# Redesigning a Nanobody Interface, One Variant at a Time

The target is a type II toxin-antitoxin system RelE/ParE family toxin from Duganella.

Target sequence: MTWHPDALADVARLHQFLSQSSPAAARRGAAAIIKAANKIIRTPHLGTPCAEFREWPAKFGKRAYVLRYFILDNGDVLITRVWHSREQKPI

Starting nanobody sequence, with residues numbered sequentially along the chain: QVQLQESGGGLVQPGGSLRLSCAASGSIFRLNFMGWYRQAPGKQRELVAAINSDGGTKYADSVKGRFTISRDNAKNTVYLQMNSLKPEDTAVYYCTAIDLSSGDFYWGQGTQVTVSS

A model of the two together, with the target as the first chain:
């Protein structure tokens, strides 16, 4: 599994936002994203198809993060974006 | 546990250059993301540059063509070469890293960069 630099920057941005008010929530949010990424590796075709990529919700309390990924020709997963469900979907 | 140590900040004239370094130390080092953020007075912290473990990079539009991020995996160090510096680049620069195996985020203490005549 590979993380695109865009996705890593997204995760850092989301973590920084939460940690300003709740470092504990920021840690739980990061853990939820990583747990979802590990589930994607196990069953990558279960994510919701969207054009040439797939989307996977990472439940976090009453809300979710969304991971965008696609499956490479060799079967590997590339995570390209991560956003909060209240945010505008990235391009 | 990982510790990040920034260095290379300082005062420089417009058009000048600086090279920031961020050395990661600690136990097992598996950092999938290392990057630089900056925060100017009265502004929000913004991404400057990031690099993944495969050497893929991302830059803020305001620094493209002037700044270069690079990574030395043998030394667990990330560099930010800053060329053609402008007064608008004045900020505290923070190194950050993510250990994706643990979900831990690390931030350095910051290094001041001041671009002024």
């Amino acid at each position: 599994m590979t993380w695109h630099p865009d996705a890593l920057a997204d995760v850092a941005r989301l973590h920084q936002f939460l940690s300003q008010s709740s470092p504990a929530a920021a840690r739980r949010g990061a853990a939820a994203i990583i747990k979802a990424a590990n589930k994607i590796i196990r069953t990558p075709h279960l994510g919701t198809p969207c054009a040439e990529f797939r989307e996977w919700p990472a439940k976090f309390g009453k809300r979710a993060y969304v991971l965008r990924y696609f499956i490479l020709d060799n079967g590997d997963v590339l995570i390209t974006r991560v956003w909060h469900s209240r945010e505008q979907k990235p391009i | 546990q990982v510790q990040l140590q920034e260095s290379g900040g300082g005062l420089v004239q417009p058009g000048g250059s600086l090279r920031l370094s961020c050395a990661a130390s600690g136990s097992i080092f598996r950092l999938n993301f290392m990057g630089w953020y900056r925060q100017a007075p009265g502004k929000q912290r913004e991404l400057v540059a990031a690099i993944n473990s495969d050497g893929g990079t991302k830059y803020a539009d305001s620094v493209k063509g002037r700044f270069t991020i690079s990574r030395d995996n043998a030394k667990n160090t990330v560099y930010l070469q800053m060329n053609s510096l402008k007064p608008e680049d004045t900020a505290v620069y923070y190194c950050t890293a993510i250990d994706l195996s643990s979900g831990d985020f690390y931030w350095g203490q910051g290094t001041q960069v001041t671009v002024s005549s």

The structures and outcomes described here are all computed, not measured in the laboratory.

## 1. L100V and F105N

Two CDR3 substitutions, L100V and F105N, together are predicted to diminish binding. In the starting design, the binder's L100 lies against the target's W3, L8 and I34, while F105 covers V11, A12, H15 and A30. The variant has no reliably predicted pose, so its new contacts cannot be read. Both substitutions shrink nonpolar side chains, and N105 is also polar, which probably suits this greasy surface less well. The starting design remains the running best.

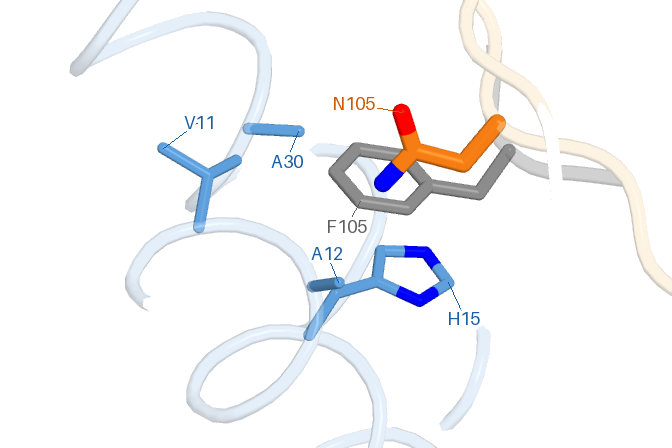
F105N laid onto the earlier design's pose, with the old side chain in gray, the new one in orange and target residues V11, A12, H15 and A30 in blue. Only one of the repeated predictions is pictured each time, with dashes for its possible hydrogen bonds; the description keeps to bonds found in a majority of the models.

## 2. G103K

With the single CDR3 substitution G103K, the modelled interaction gets weaker. G103 has no side chain and only grazes the target's A30 and I34. Where K103 would settle is not predicted with confidence. A likely difficulty is placing a charged side chain beside these nonpolar helix residues. G103 stays.

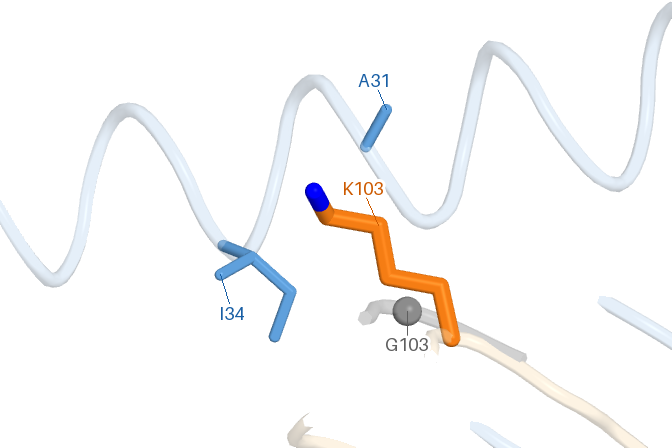
G103K in CDR3, shown near target residues A31 and I34.

## 3. N52Y and L100W

Pairing N52Y in CDR2 with L100W in CDR3 is expected to reduce affinity. The side chain of N52 hydrogen-bonds to the backbone of the target's W3 and also touches P5; L100 sits among W3, L8 and I34. Both replacements are much larger aromatics, and perhaps the surface lacks room for them. The variant's pose is too uncertain to show which substitution matters more, and neither is carried forward.

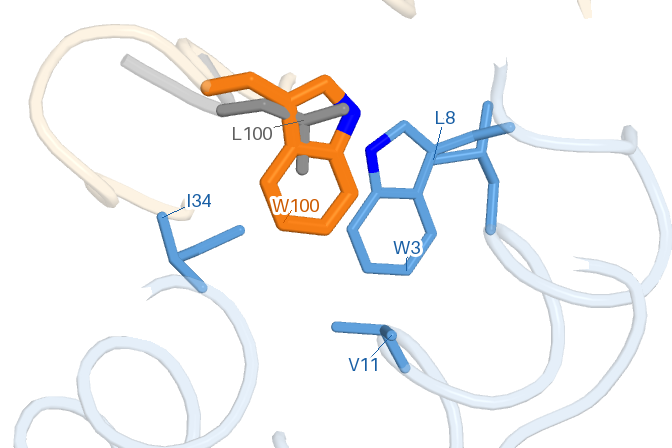
L100W in CDR3, shown with target residues W3, L8, V11 and I34.

## 4. I98L

I98L, a lone CDR3 substitution, is predicted to boost binding. I98 rests on the target's A12, whereas L98 shifts to V11. The two side chains are equally greasy and equal in size, differing only in where they branch, so the gain plausibly comes from a better fit to the helix. L98 joins the running best.

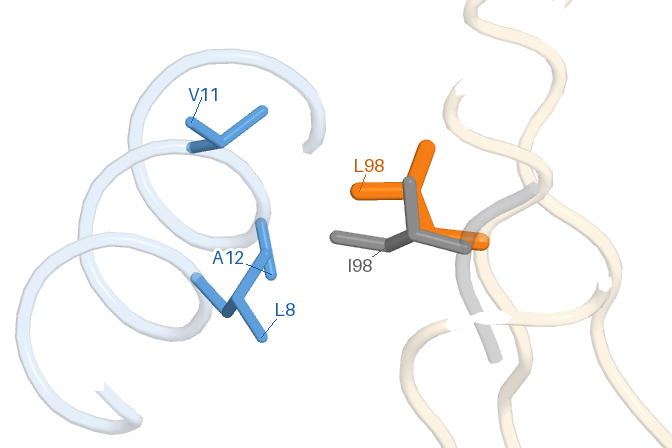
I98L in CDR3, shown with target residues L8, V11 and A12.

## 5. K58L and G103Y

This variant combines K58L in CDR2 with G103Y in CDR3, and the modelled interaction gets much weaker. K58 forms a salt bridge with the target's D6 and lies along P5 and A9. Leucine cannot replace that charge pairing, a probable cost. Y103 arrives at the same time, beside A30 and I34, so its own effect stays hidden. With no dependable pose for the variant, the running best keeps K58 and G103.

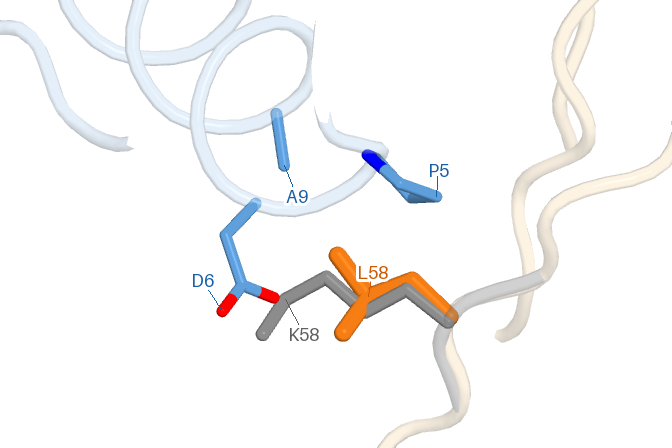
K58L laid onto the earlier design's pose, with target residues P5, D6 and A9.

## 6. F33I and G103V

F33I in CDR1 and G103V in CDR3 are together expected to reduce affinity sharply. The aromatic ring of F33 covers the target's L8 and A9; isoleucine is smaller and may cover them less fully. V103 adds a nonpolar branch near A30 and I34. No trustworthy pose emerges, and the two effects cannot be separated. The running best is unchanged.

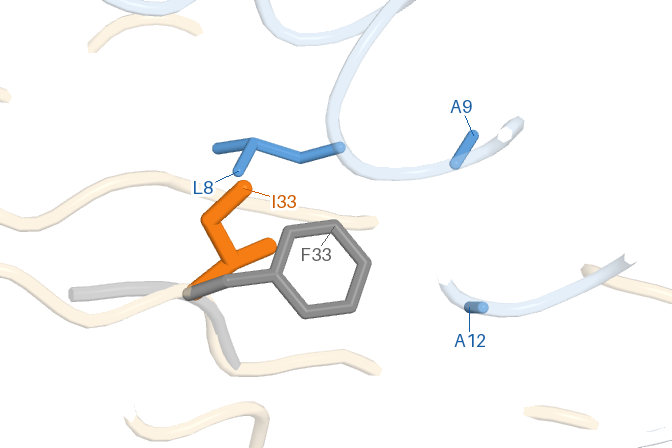
F33I laid onto the earlier design's pose, with target residues L8, A9 and A12.

## 7. F105L

F105L, alone in CDR3, leaves predicted binding essentially level. F105 touches the target's V11, A12 and H15; L105 keeps A12 and H15 but exchanges V11 for Q16. The backbone of the binder's G103 also gains a hydrogen bond to H15. These modest exchanges may roughly cancel out. Without a clear gain, F105 remains in the running best.

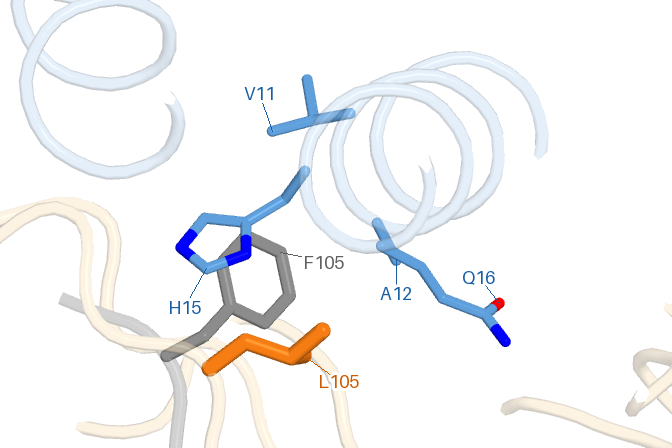
F105L in CDR3, shown with target residues V11, A12, H15 and Q16.

## 8. D54N and F105Y

With D54N in CDR2 and F105Y in CDR3, binding is predicted to diminish greatly. D54 only skims the target's T2, while F105 sits against V11, A12 and H15. Tyrosine keeps the ring but adds a polar hydroxyl, perhaps unwelcome near V11 and A12. The loss of charge at position 54 could also contribute, and the unclear pose cannot settle the matter. Both original residues stay.

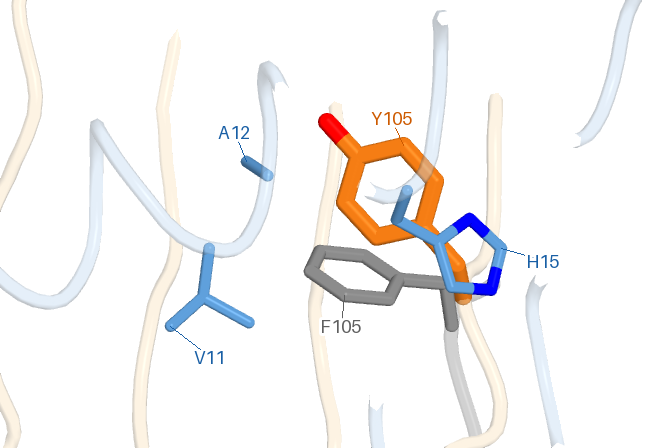
F105Y in CDR3, shown with target residues V11, A12 and H15.

## 9. N32M and N52W

N32M in CDR1 and N52W in CDR2 make the modelled interaction much weaker. N32 lightly touches the target's L8, and N52 hydrogen-bonds through its side chain to W3's backbone while contacting P5. Tryptophan is far bulkier than asparagine, so crowding is a reasonable suspicion. The variant lacks a reliable pose, leaving the share due to N32M unknown. Neither substitution is kept.

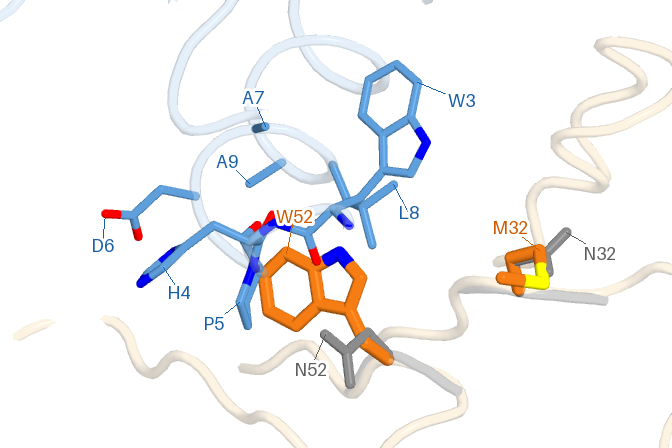
N32M and N52W laid onto the earlier design's pose, with target residues W3, H4, P5, D6, A7, L8 and A9.

## 10. N52W and D99W

N52W returns, now with D99W in CDR3, and the pair is expected to reduce affinity by a large margin. D99 has only a faint contact with the target's I34, while N52 holds its hydrogen bond to W3's backbone and its contact with P5. Two bulky aromatics may be hard to accommodate together. Again, no firm pose supports blaming one alone, and the running best stands.

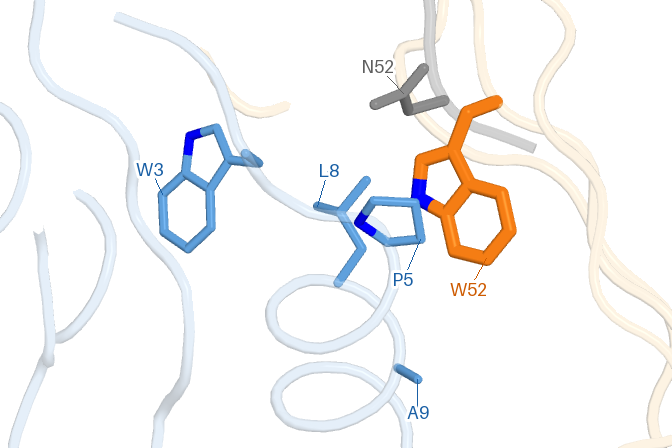
N52W in CDR2, shown with target residues W3, P5, L8 and A9.

## 11. T57L and K58M

Neighbouring CDR2 substitutions T57L and K58M are predicted to diminish binding strongly. T57 just reaches the target's P5; K58 pairs with D6 and lies against P5 and A9. Methionine has length but no charge, so it cannot restore the salt bridge, a likely weakness. The pose is unresolved and T57L could also contribute. T57 and K58 are retained.

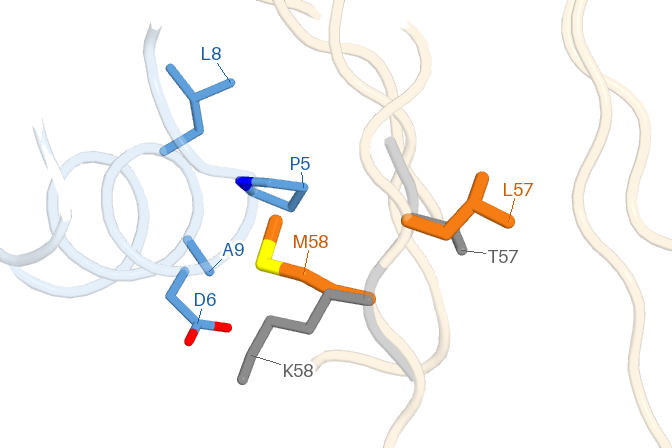
T57L and K58M laid onto the earlier design's pose, with target residues P5, D6, L8 and A9.

## 12. T57A and F105L

Joining T57A in CDR2 to F105L in CDR3 is expected to enhance affinity. A57 keeps T57's light contact with the target's P5. L105 touches A12 and H15, giving up F105's contact with V11, and G103's backbone again hydrogen-bonds to H15. Since F105L alone was about level, T57A may help, but it has not been isolated and its contacts do not explain the gain. Both substitutions enter the running best.

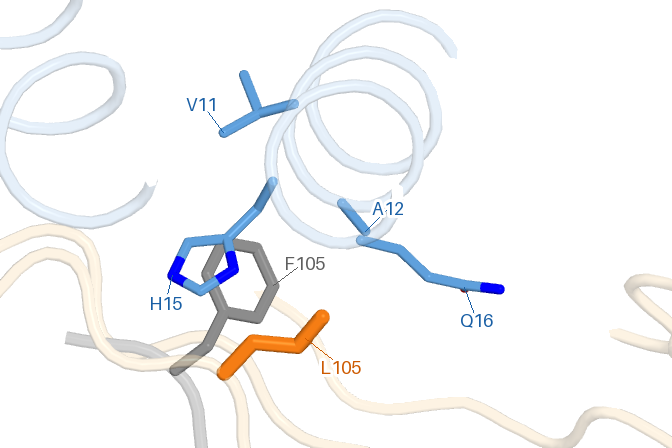
F105L in CDR3, shown with target residues V11, A12, H15 and Q16.

## 13. N52Y

N52Y now stands alone in CDR2, and the modelled interaction gets far weaker. This predicted loss therefore belongs to the one substitution. N52's side chain had hydrogen-bonded to the backbone of the target's W3. Tyrosine is also polar, so its much greater size is the more likely problem. Its pose is not confidently placed, and N52 stays.

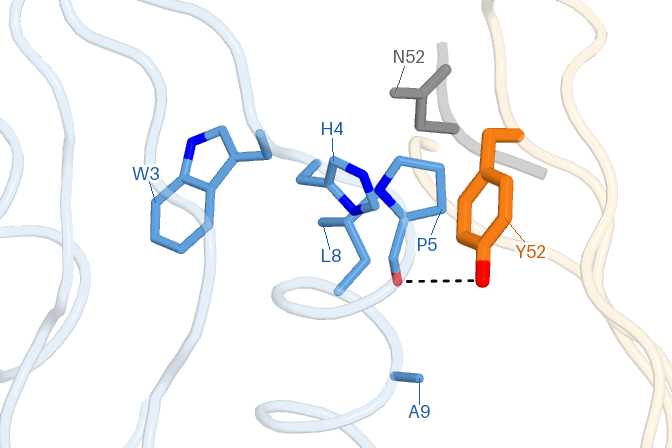
N52Y in CDR2, shown with target residues W3, H4, P5, L8 and A9.

## 14. F29S, F33L and G103Y

Three substitutions, F29S and F33L in CDR1 and G103Y in CDR3, are together predicted to boost binding. Neither F29 nor S29 steadily contacts the target. L33 keeps L8 but loses F33's contacts with A9 and A12. Y103 retains the backbone hydrogen bond to H15 and adds a side chain against R27, A30, A31 and I34.

Elsewhere, the binder's D104 forms a salt bridge with R27, N32 and L98 reach L8, and K58 loses P5. The broad new contact of Y103 probably helps, though no substitution is isolated. All three are carried forward.

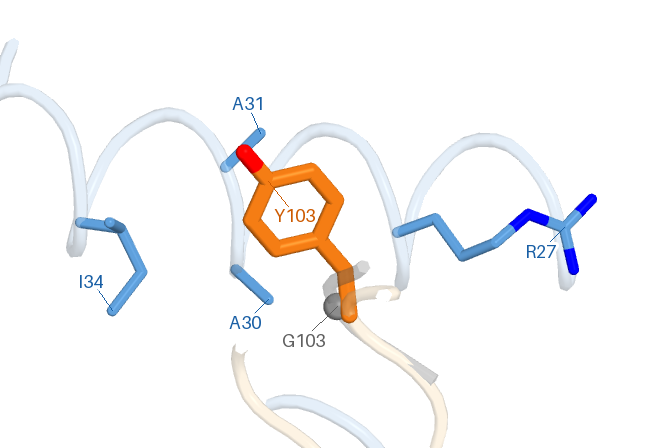
G103Y in CDR3, shown with target residues R27, A30, A31 and I34.

## 15. L105F

Restoring phenylalanine through L105F in CDR3 is expected to reduce affinity markedly. F105 still meets the target's A12 and H15 but loses L105's contact with Q16. Binder residues N32 and L98 also lose L8, while D104 gains a contact with R27. Perhaps the larger ring fits poorly now that Y103 is nearby; the contacts alone do not fully explain so large a drop. L105 stays.

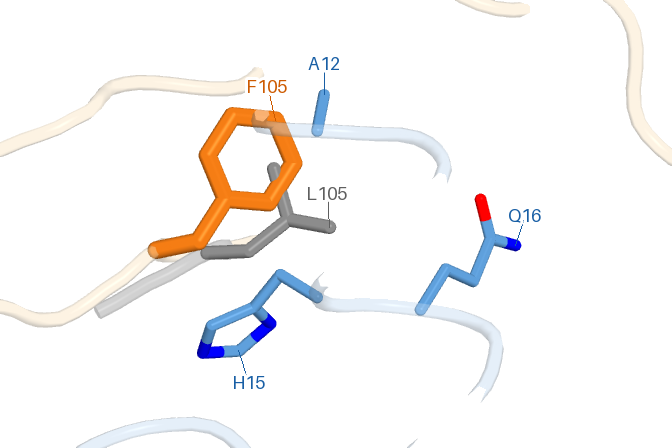
L105F in CDR3, shown with target residues A12, H15 and Q16.

## 16. R30I and N52T

With R30I in CDR1 and N52T in CDR2, the modelled interaction gets stronger. Position 30 has no steady target contact before or after. T52 gives up N52's hydrogen bond to W3's backbone and instead lies against P5 and L8. Threonine is compact and carries a methyl group, which may suit those nonpolar residues.

The gain comes despite N32 and L98 losing L8 and K58 losing some contact with D6. R30I's share is unknown. Both substitutions join the running best.

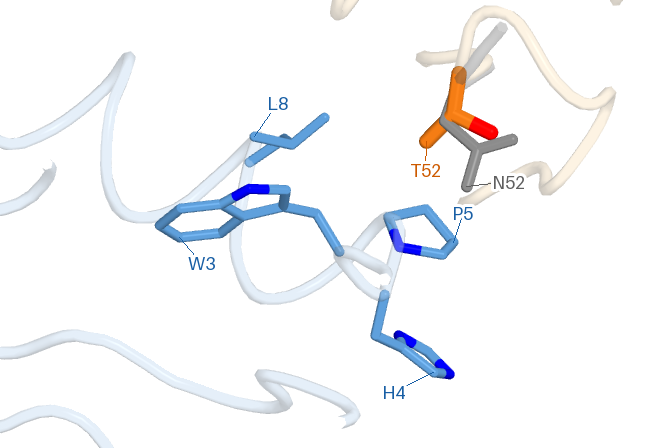
N52T in CDR2, shown with target residues W3, H4, P5 and L8.

## 17. I28S and S102T

I28S in CDR1 and S102T in CDR3 leave predicted binding about where it was. Position 28 makes no steady target contact, and both S102 and T102 only lightly approach R27. K58 gains contacts with P5 and D6, but L100 loses W3. Small, peripheral changes like these plausibly have little net effect. The running best keeps I28 and S102.

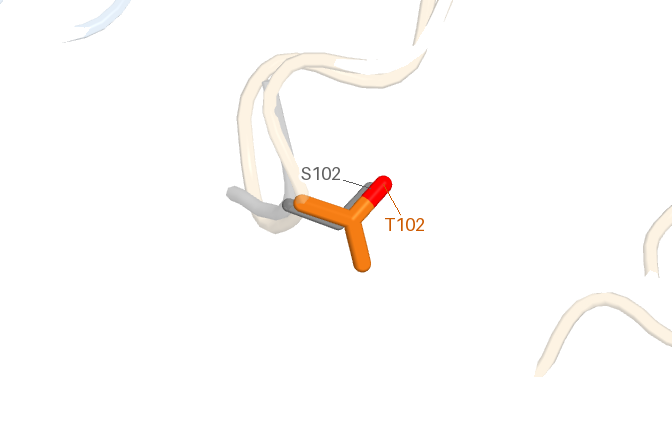
S102T in CDR3, with no target residue close enough to be drawn.

## 18. L31F and S102T

L31F in CDR1, combined with S102T in CDR3, produces no appreciable change in predicted binding. Neither L31 nor F31 steadily meets the target, and T102 keeps the same faint approach to R27. L100 again loses its contact with W3, apparently without much consequence. Neither substitution is adopted.

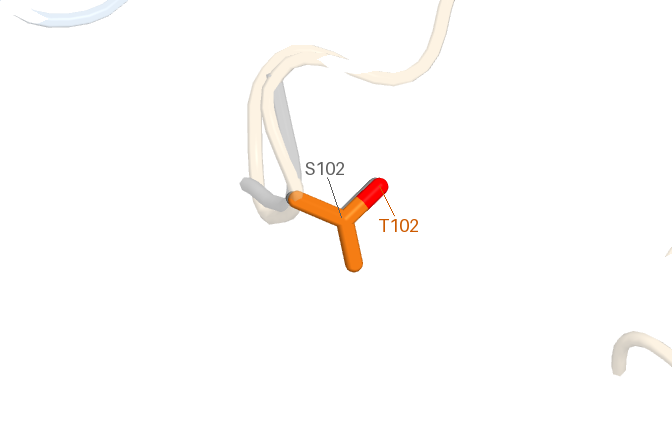
S102T in CDR3, viewed where no target residue lies close enough to be drawn.

## 19. Y103G and L105F

Y103G and L105F, both in CDR3, are together predicted to diminish binding severely. G103 keeps the backbone hydrogen bond to the target's H15 but loses the tyrosine side chain's contacts with R27, A30, A31 and I34. F105 touches the same A12, H15 and Q16 as L105. The binder's Y37 gains a hydrogen bond and packing contact with Q16, evidently not enough to compensate. Losing Y103's broad surface is a likely cost, but the pair does not isolate it. Y103 and L105 remain.

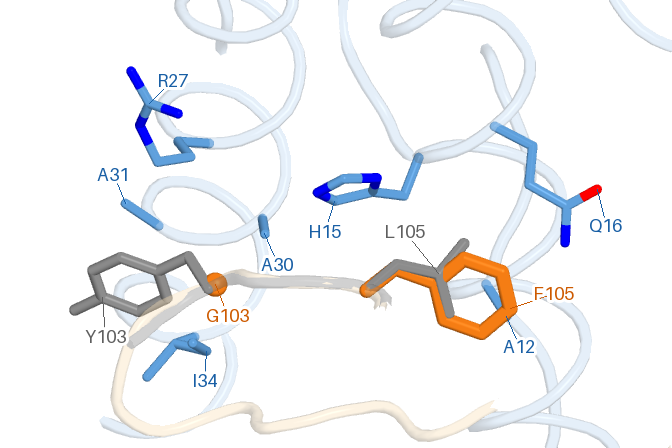
Y103G and L105F in CDR3, shown with target residues A12, H15, Q16, R27, A30, A31 and I34.

## The best design

The overall best is the variant from trial 16. It carries F29S, R30I, F33L, N52T, T57A, I98L, G103Y and F105L, and is predicted to bind far better than the starting design.

Final nanobody sequence: QVQLQESGGGLVQPGGSLRLSCAASGSISILNLMGWYRQAPGKQRELVAAITSDGGAKYADSVKGRFTISRDNAKNTVYLQMNSLKPEDTAVYYCTALDLSSYDLYWGQGTQVTVSS

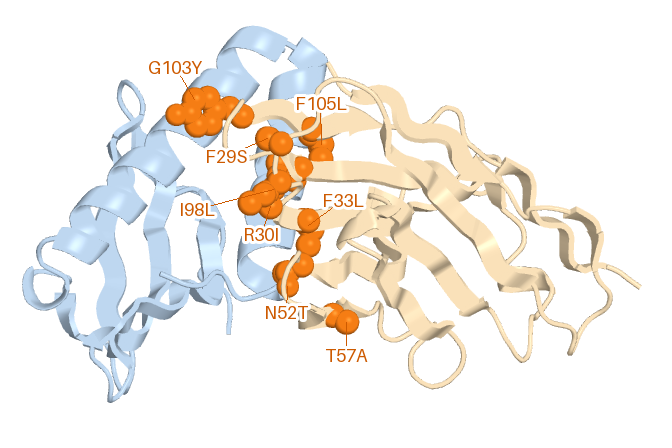
The whole final complex, with the target in pale blue, the binder in pale orange and the side chains changed from the start as orange spheres.

## What this target wants from a binder

The predictions favor a mostly nonpolar CDR3 surface against the target's helices, with charge placed selectively. At position 98, leucine is favored over isoleucine, the clearest single gain. Leucine at 100 is worth keeping: valine and tryptophan both accompany losses, though never alone. Leucine at 105 suits the later design better than phenylalanine, although the two were nearly equal earlier.

Tyrosine at 103 offers broad contact with R27, A30, A31 and I34, but it succeeds only in some combinations; lysine there is disfavored. Keeping D104 is sensible for its salt bridge with R27, although that residue was never varied.

In CDR2, position 52 favors a compact side chain such as threonine or asparagine. Avoid tyrosine there, and treat tryptophan with caution. K58 should keep its positive charge facing D6; both uncharged replacements accompany large predicted losses, though alongside other changes. In CDR1, leucine at 33 works in the best design, while isoleucine has appeared only in a losing pair. Residues with little target contact, such as 28, 31 and 102, seem to offer little leverage.